# Interface Edits in a Nanobody Designed Against a Clostridial Oxidoreductase

The target is an LLM class flavin-dependent oxidoreductase from Clostridia, or possibly one domain of it.

Target sequence: MTIKDEIKAKIISKGWTIKDVAAELEKRYNSSYSPENLSNKLRRGTIKYQEVKDIADIIGYKIEWIKKQ

Starting nanobody, numbered sequentially along the chain: QVQLQESGGGLVAAGGSLRLSCAASGNTISNDLLGWYRQAPGKERELVASIAFDGLTNYADSVKGRFTISRDNAKNTVYLAMASLKPEDTAVYYCAALENPTLVLVDEPTSYFDYWGQGTQVTVSS

Here is the predicted structure of the unmutated complex.
Amino acid sequence: MTIKDEIKAKIISKGWTIKDVAAELEKRYNSSYSPENLSNKLRRGTIKYQEVKDIADIIGYKIEWIKKQ
Amino acid sequence: QVQLQESGGGLVAAGGSLRLSCAASGNTISNDLLGWYRQAPGKERELVASIAFDGLTNYADSVKGRFTISRDNAKNTVYLAMASLKPEDTAVYYCAALENPTLVLVDEPTSYFDYWGQGTQVTVSS
């Protein structure tokens, strides 16, 4: 399981919607970021590492390197 | 077993530069996450910078734009280039390595590294 797969599940488990995450990203980037664009990036796995990091921060998580089990 | 040895520390005036090196022996670190930590007197050890095997870097907010982590897999070595040094950067700097790293989302980060160096002192005078 990759960090990109994990972030989508964590958005839902923390009670966020894609729409609300996209709105927060718009504020952070000071540019348009549609819910459809975000949803497509998550589904296709084209979301960038910086975007995952920003989403994690928005929903209350940290990204950390750990020893693979 | 990996053994890590830091070098390049010393006394430097504020605004100056230093370059720390960390040589690894006993095994290759080419597939490891490599990091630099620092600990100032009376403070907890904190992450300064890390670099993964794929080149992905991370920096503490306090050093962004001033410090650069890099690696040379052929020399089995990781570096920390420090510029625009401040007295607040005064600390013992430790090199660390983590085998088989993977990125995850966590509620509370808990830094764990398999190997640590013995540290090198950096002192920045005002």
């Amino acid at each position: 399981m990759t960090i990109k797969d994990e972030i989508k599940a964590k958005i839902i488990s923390k009670g966020w919607t894609i729409k609300d995450v996209a709105a927060e990203l718009e504020k952070r980037y000071n540019s348009s970021y549609s819910p459809e664009n975000l949803s497509n990036k998550l589904r296709r796995g084209t979301i960038k590492y910086q975007e995952v990091k920003d989403i994690a921060d928005i929903i209350g998580y940290k990204i950390e390197w750990i020893k693979k089990q | 077993q990996v053994q890590l040895q830091e070098s390049g520390g010393g006394l430097v005036a504020a605004g100056g530069s230093l370059r720390l090196s960390c040589a690894a022996s006993g095994n290759t670190i080419s597939n490891d996450l490599l990091g630099w930590y620092r600990q100032a007197p009376g403070k907890e050890r904190e992450l300064v910078a890390s670099i993964a095997f794929d080149g992905l870097t991370n920096y503490a907010d306090s050093v962004k734009g001033r410090f650069t982590i890099s690696r040379d897999n052929a020399k089995n070595t990781v570096y920390l280039a420090m510029a625009s040094l401040k007295p607040e950067d005064t600390a013992v700097y430790y090199c660390a390595a983590l085998e088989n790293p993977t990125l995850v989302l966590v509620d509370e980060p808990t830094s764990y590294f398999d190997y640590w160096g013995q540290g090198t002192q950096v002192t920045v005078s005002s």

All structures here are predicted, and every binding outcome is computed from their interfaces rather than measured.

## 1. Binder positions 33, 56 and 103

The first round puts phenylalanine in place of Leu33 (CDR1), histidine in place of Leu56 (CDR2) and proline in place of Leu103 (CDR3). Predicted binding improves relative to the starting design, and this variant becomes the reference.

Phe33 and His56 inherit the leucines' contacts with target Trp65 and Tyr49, respectively. Pro103 keeps target Ile3 and Trp65 but gives up Tyr49 and Ile63. Binder Leu105 and Thr110 gain hydrogen bonds to target Glu6 and Glu64, respectively. Proline may stiffen the loop usefully, although no edit is isolated.

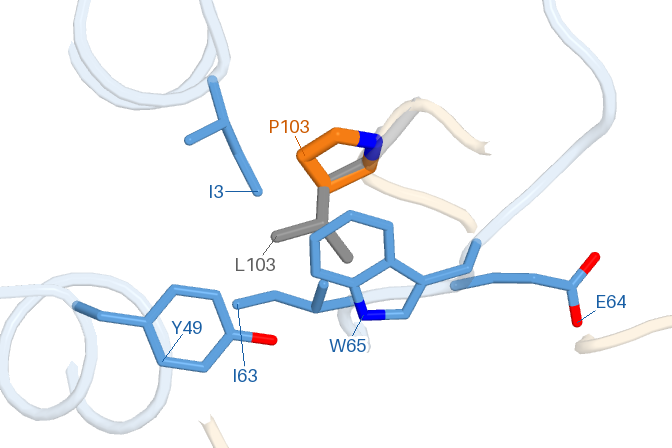
Proline in place of Leu103 near target Ile3, Tyr49 and Trp65, with the old side chain gray, the new one orange and target residues blue. Throughout, dashed lines are the polar contacts of just the one model drawn; only those that persist from model to model count as bonds in the text.

## 2. Binder positions 109 and 114

With arginine in place of Pro109 and serine in place of Asp114, both in CDR3, the prediction is much worse than for the reference.

No reliable complex emerges. In the reference, Pro109 rests against target Lys62 and Asp114 forms a salt bridge with target Lys67. Arginine may bring like charges together, while serine cannot supply the bridge.

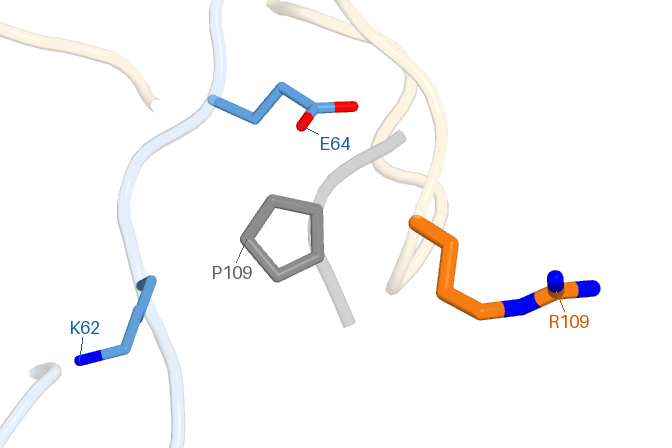
Arginine in place of Pro109, overlaid on the reference pose beside target Lys62 and Glu64.

## 3. Binder positions 53, 104 and 111

Aspartate in place of Phe53 (CDR2), serine in place of Val104 and alanine in place of Ser111 (both CDR3) likely make a far poorer binder than the reference.

The binder cannot be placed with confidence. Phe53 and Ser111 only graze the target, whereas Val104 pairs its backbone with target Glu64 and lies against Ile66. Polar groups near the nonpolar surfaces of target Ile66 and Trp65 are a plausible cost.

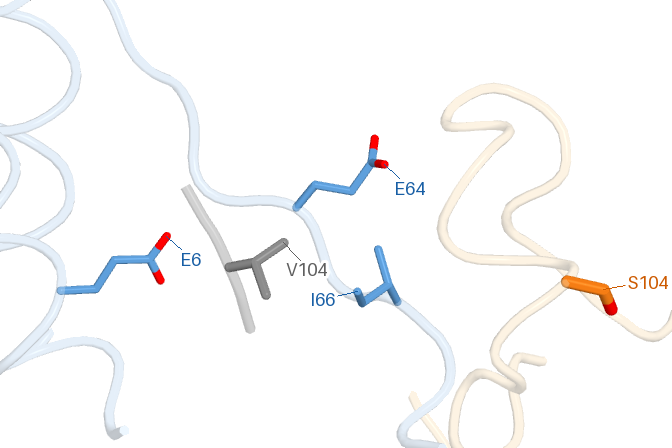
Serine in place of Val104, overlaid on the reference pose near target Glu64 and Ile66.

## 4. Binder positions 33, 102 and 103

For aspartate in place of Phe33, isoleucine in place of Thr102 and leucine in place of Pro103, predicted binding shows a large decrease.

The complex is too uncertain to interpret. Leu103 was accommodated in the starting design, so suspicion falls more on the other edits. Aspartate replaces a ring against target Trp65 with a charge, and isoleucine adds bulk where Thr102 meets target Ile66 and Lys68.

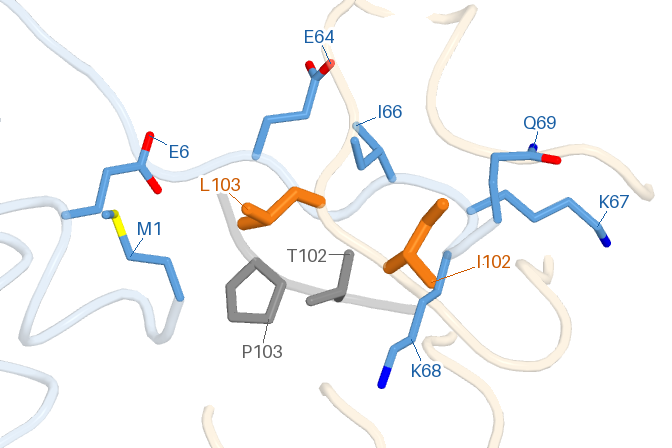
Isoleucine in place of Thr102 and leucine in place of Pro103, overlaid on the reference pose near target Glu64, Ile66 and Lys68.

## 5. Binder positions 56, 105 and 107

Valine in place of His56, methionine in place of Leu105 and leucine in place of Asp107 are predicted to disfavor complex formation strongly.

Val56 still meets target Tyr49, and Leu107 still meets Tyr61. Met105 occupies leucine's site among target Ile3, Ile7 and Tyr61 and reaches Ala56, but loses Ile63 and the hydrogen bond to Glu6. Leucine's branched shape may fit better, though these modest changes do not fully explain so large a decline.

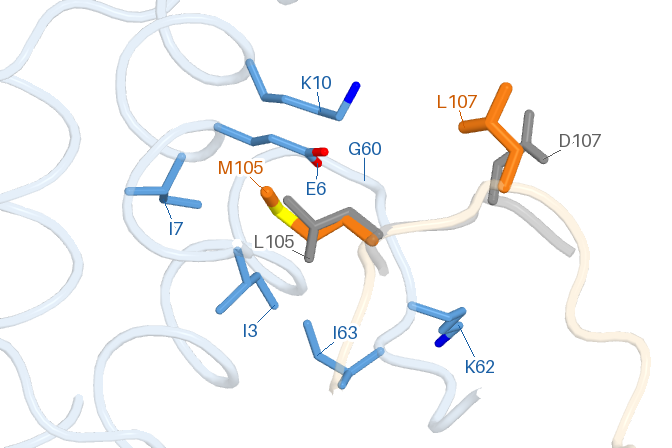
Methionine in place of Leu105 and leucine in place of Asp107, with target Ile3, Glu6, Ile7 and Ile63.

## 6. Binder positions 56 and 105

With lysine in place of His56 and asparagine in place of Leu105, predicted binding is greatly weakened relative to the reference.

No dependable arrangement is found. Asparagine is close to leucine in size, but its amide would be poorly satisfied among target Ile3, Ile7 and Ile63. Lysine also adds positive charge beside target Tyr49, on the same helix as Lys53.

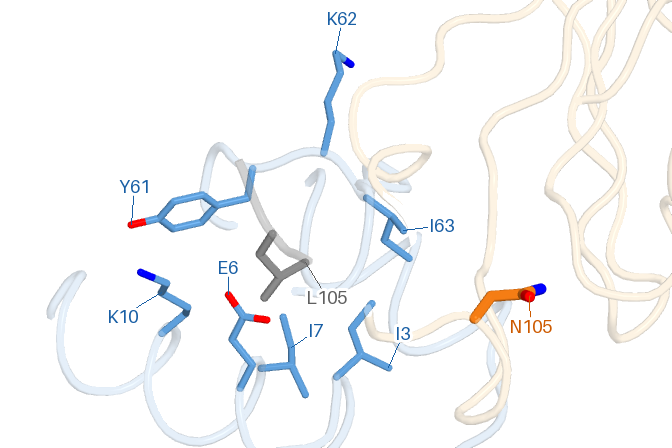
Asparagine in place of Leu105, overlaid on the reference pose among target Ile3, Ile7, Tyr61 and Ile63.

## 7. Binder positions 101, 103 and 107

This round has valine in place of Pro101, lysine in place of Pro103 and glutamate in place of Asp107. Against the reference, it is predicted to be far worse.

The model settles on no convincing complex. Both prolines lie against target Trp65, so replacing them may loosen the loop while bringing a charge to a nonpolar surface. Glutamate is a milder change beside target Tyr61, and its own effect is unknown here.

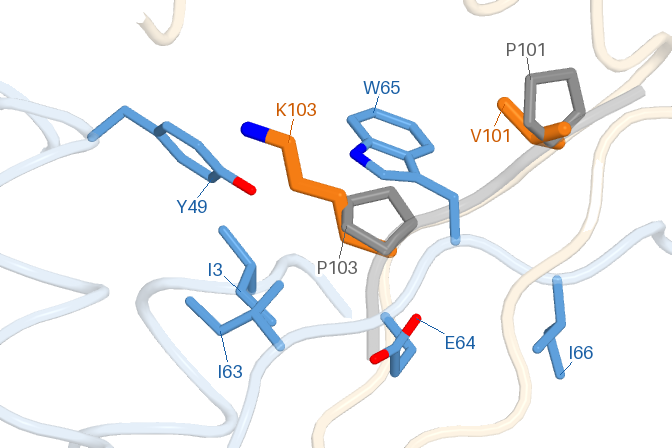
Lysine in place of Pro103 and valine in place of Pro101, near target Ile3 and Trp65.

## 8. Binder positions 33, 103 and 107

A design with tyrosine in place of Phe33, phenylalanine in place of Pro103 and tryptophan in place of Asp107 is expected to bind far more poorly than the reference.

Its docking is unresolved. Each edit enlarges a side chain that already touches the target, at Trp65, Ile3 or Tyr61, so crowding is a reasonable inference.

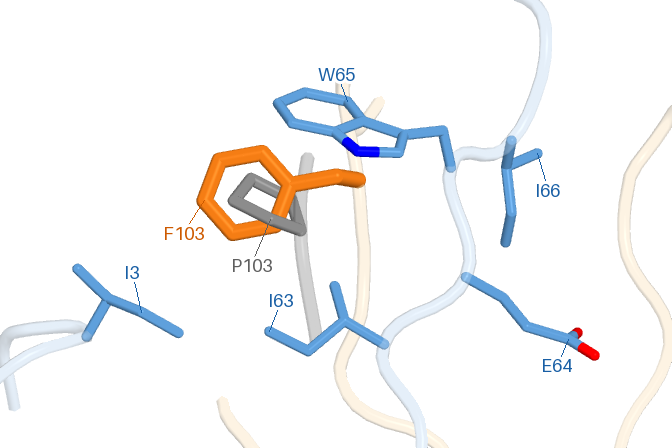
Phenylalanine in place of Pro103, near target Ile3, Ile63 and Trp65.

## 9. Binder positions 98, 103 and 104

Isoleucine in place of Leu98, alanine in place of Pro103 and proline in place of Val104 give a steep decrease in computed binding.

No trustworthy structure results. Proline lacks an amide hydrogen and could disrupt the backbone pairing of Val104 with target Glu64. The other edits reshape side chains that lie against target Trp65 and may add to the loss.

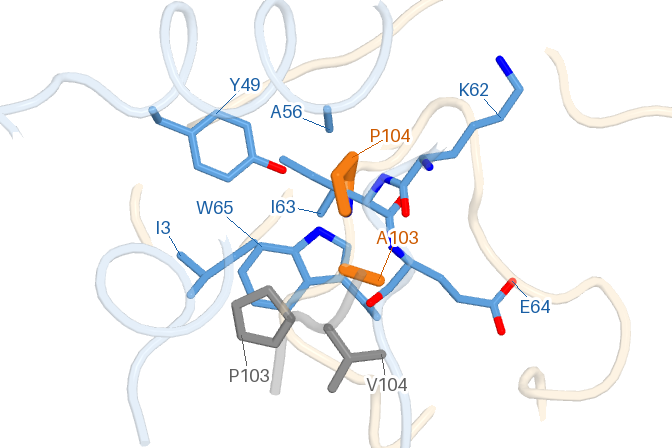
Proline in place of Val104 and alanine in place of Pro103, overlaid on the reference pose near target Ile3, Glu64 and Trp65.

## 10. Binder positions 53 and 107

Proline in place of Phe53 and glutamate in place of Asp107 likely favor complex formation, and both are carried into a new reference.

Pro53 sits against target Trp65, which phenylalanine only brushed. Glu107 keeps the contact with target Tyr61 and adds a salt bridge to Lys14, presumably through its longer reach. The gain comes although binder Glu99 loses its bridge to target Lys67 and Leu105 loses contact with target Ile3 and Lys10. Glutamate alone is thus unlikely to explain round 7.

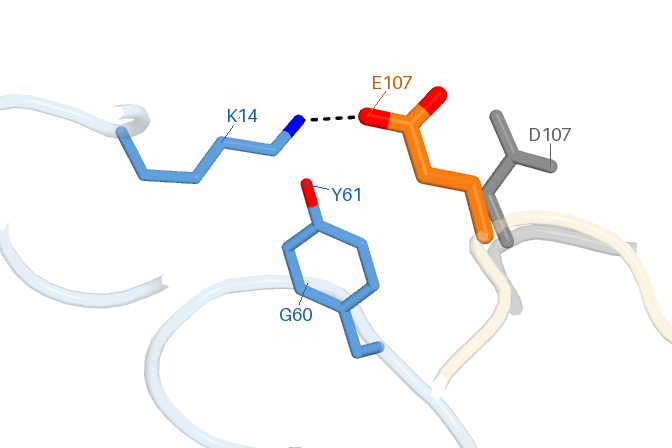
Glutamate in place of Asp107, with target Lys14 and Tyr61.

## 11. Binder positions 33 and 106

With tryptophan in place of Phe33 and tyrosine in place of Val106, modelled binding is much weakened relative to the reference.

The binder's position is left uncertain. Phe33 already touches target Trp65, and Val106 lies against target Glu64 while pairing its backbone with Lys62. Either larger ring might force the partners apart.

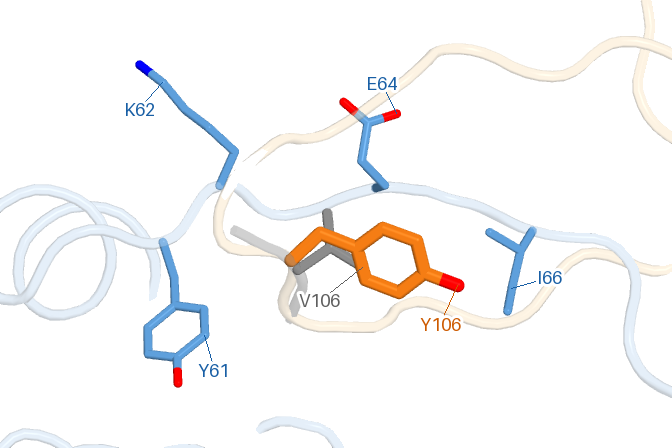
Tyrosine in place of Val106, near target Lys62 and Glu64.

## 12. Binder positions 101, 106 and 110

Threonine in place of Pro101, glycine in place of Val106 and serine in place of Thr110 are predicted to be considerably worse than the reference.

Thr101 keeps target Trp65 and adds Ile66. Gly106 retains the backbone pairing with target Lys62 but loses contact with Glu64, to which Ser110 no longer hydrogen-bonds. A more flexible loop with less hold on Glu64 may outweigh a new salt bridge from binder Asp54 to target Lys53.

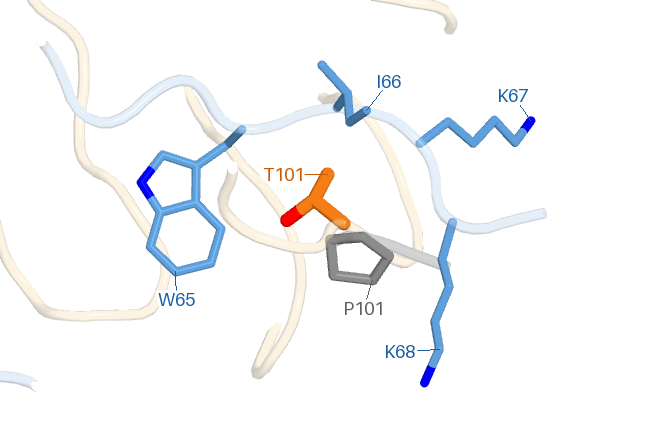
Threonine in place of Pro101, beside target Trp65 and Ile66.

## 13. Binder positions 57, 105 and 109

Isoleucine in place of Thr57 (CDR2), histidine in place of Leu105 and valine in place of Pro109 likely yield a much poorer binder.

No credible complex is obtained. Thr57 hardly reaches target Lys53, and Pro109 leans on target Lys62. Histidine is perhaps the likeliest cause, since it brings a polar ring to leucine's site between target Ile7, Tyr61 and Ile63.

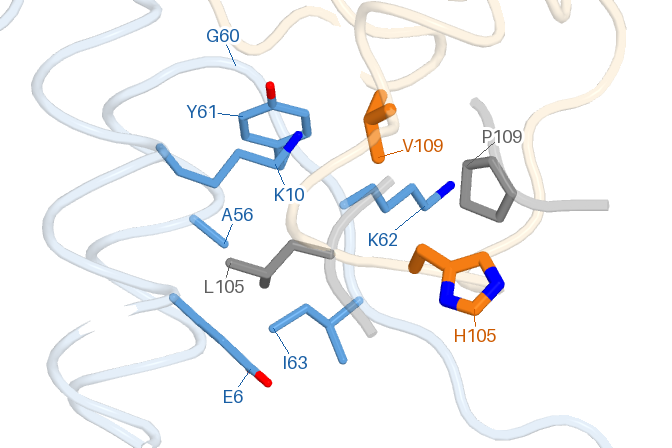
Histidine in place of Leu105 and valine in place of Pro109, near target Tyr61, Lys62 and Ile63.

## 14. Binder positions 102 and 107

For valine in place of Thr102 and aspartate in place of Glu107, the computed change in binding is a large decrease.

Val102 preserves the backbone pairing with target Ile66 and the contact with Lys68, although binder Asn100 loses a hydrogen bond to that lysine. Asp107 still touches target Tyr61 but forms no salt bridge with Lys14. This supports a role for glutamate's length, though losing the threonine hydroxyl may also matter.

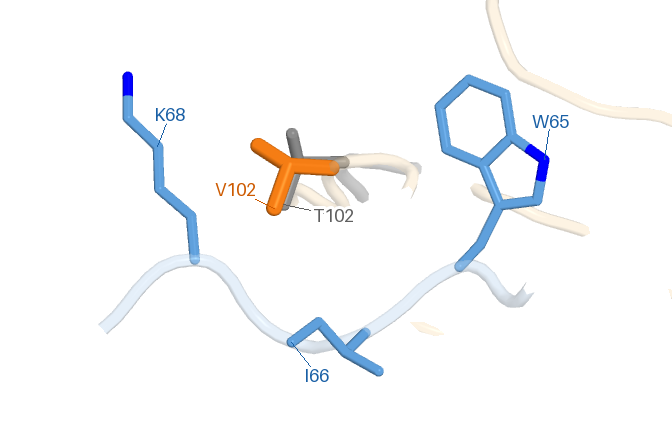
Valine in place of Thr102, near target Ile66 and Lys68.

## 15. Binder positions 53, 104 and 110

Phenylalanine in place of Pro53, alanine in place of Val104 and aspartate in place of Thr110 likely disfavor complex formation, though less severely than the edits of round 14.

Phe53 again only skims target Trp65. Ala104 keeps valine's contacts, but binder Leu105 loses target Ile63 and its hydrogen bond to Glu6. Asp110 retains the backbone hydrogen bond to target Glu64 while placing a negative charge beside it, which is probably repulsive.

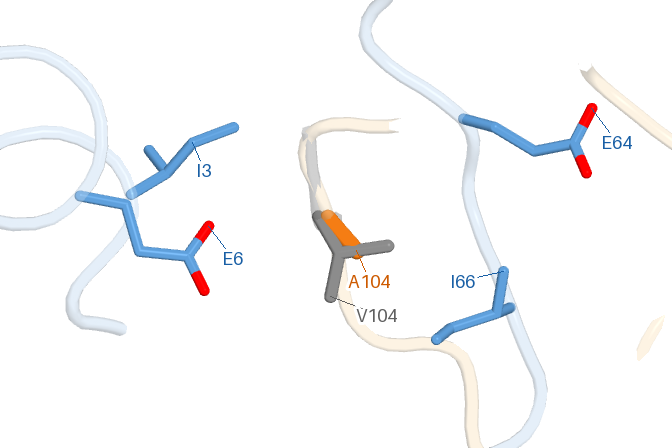
Alanine in place of Val104, near target Glu64 and Ile66.

## 16. Binder positions 110 and 111

With lysine in place of Thr110 and tyrosine in place of Ser111, predicted binding is essentially unchanged, and the reference is retained.

Lys110 keeps the backbone hydrogen bond to target Glu64 without forming a salt bridge, and Tyr111 finds no lasting partner. Binder Asp54 gains contacts with target Tyr49 and Lys53, while binder His56, Leu98 and Asn100 lose contacts, so the changes may cancel.

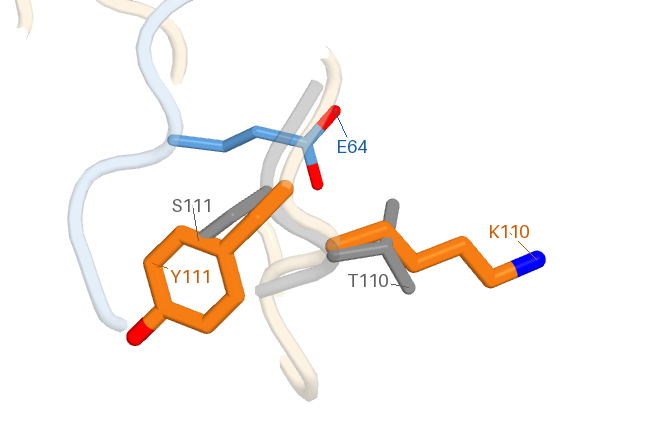
Lysine in place of Thr110 and tyrosine in place of Ser111, beside target Glu64.

## 17. Binder positions 58, 110 and 111

This round has aspartate in place of Asn58 (CDR2), arginine in place of Thr110 and tyrosine in place of Ser111. It is predicted to be better than the reference and replaces it.

Asp58 turns a marginal contact with target Lys53 into a salt bridge. Arg110 and Tyr111 both hydrogen-bond to target Glu64 through their backbones. Since tyrosine brought no net gain alongside Lys110, the new bridge is an attractive explanation, but arginine's share cannot be separated.

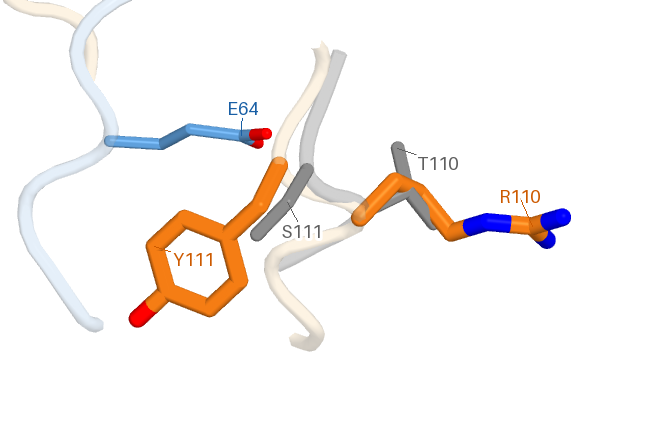
Arginine in place of Thr110 and tyrosine in place of Ser111, beside target Glu64.

## 18. Binder positions 105 and 114

Tyrosine in place of Leu105 and asparagine in place of Asp114 are expected to make a far poorer binder than the reference.

Tyr105 keeps leucine's neighbors, adds target Ala56 and trades the hydrogen bond to Glu6 for one to the backbone of Ile3. Neutral Asn114 loses the salt bridge to target Lys67, although binder Glu99 regains one. Strain around the larger ring or the loss of aspartate could be responsible, but the contacts leave this open.

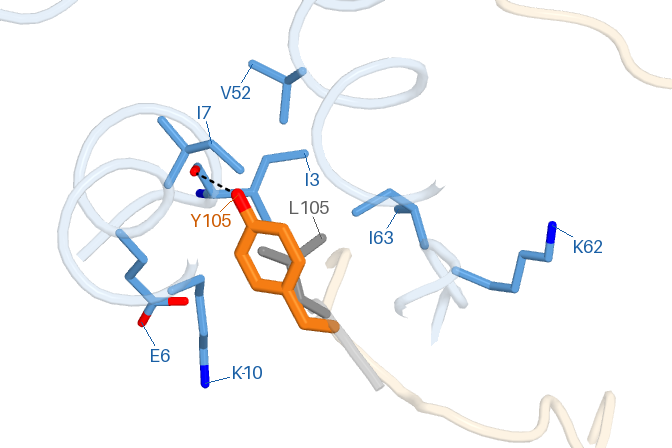
Tyrosine in place of Leu105, among target Ile3, Glu6, Ile7 and Ile63.

## 19. The resulting design and the target's preferences

The best design is that of round 17, which retains the edits of rounds 1 and 10 and is predicted to bind far better than the starting nanobody.

Final sequence: QVQLQESGGGLVAAGGSLRLSCAASGNTISNDFLGWYRQAPGKERELVASIAPDGHTDYADSVKGRFTISRDNAKNTVYLAMASLKPEDTAVYYCAALENPTPVLVEEPRYYFDYWGQGTQVTVSS

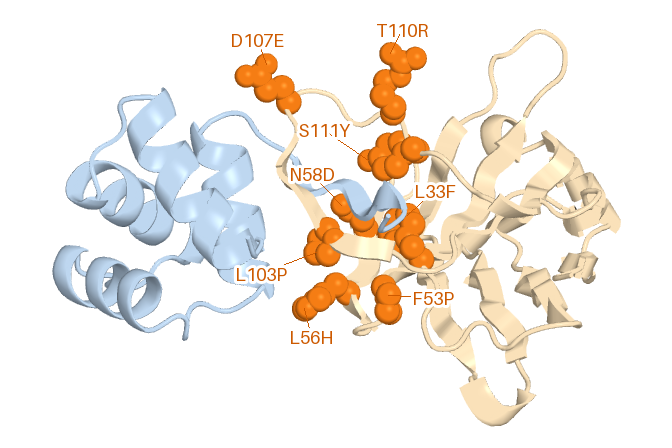
The final complex, with the target pale blue, the binder pale orange and side chains that differ from the start as orange spheres.

The predictions favor a CDR3 that pairs with the target's strand, with the backbones of binder Asn100, Thr102, Val104 and Val106 bonded to target Lys68, Ile66, Glu64 and Lys62, respectively. They favor nonpolar side chains of modest size around target Trp65, supplied by binder Phe33, Ala52, Pro53, Pro101 and Pro103, with His56 against target Tyr49. Binder Leu105 suits the largely hydrophobic site formed by target Ile3, Ile7, Tyr61 and Ile63, and every variant replacing it fares much worse.

Around this core, the predictions favor acidic side chains that reach the target's lysines: binder Asp58 for Lys53, Glu107 for Lys14 and Asp114 for Lys67. Binder positions 110 and 111 hold target Glu64 through their backbones.

Because edits always come in groups, the cautions remain inferences. The predictions argue against charged or bulkier residues facing target Trp65, polar or aromatic residues at binder position 105, proline or glycine at the paired positions 104 and 106, an acid beside target Glu64, and shortening or neutralizing the acids that meet the target's lysines.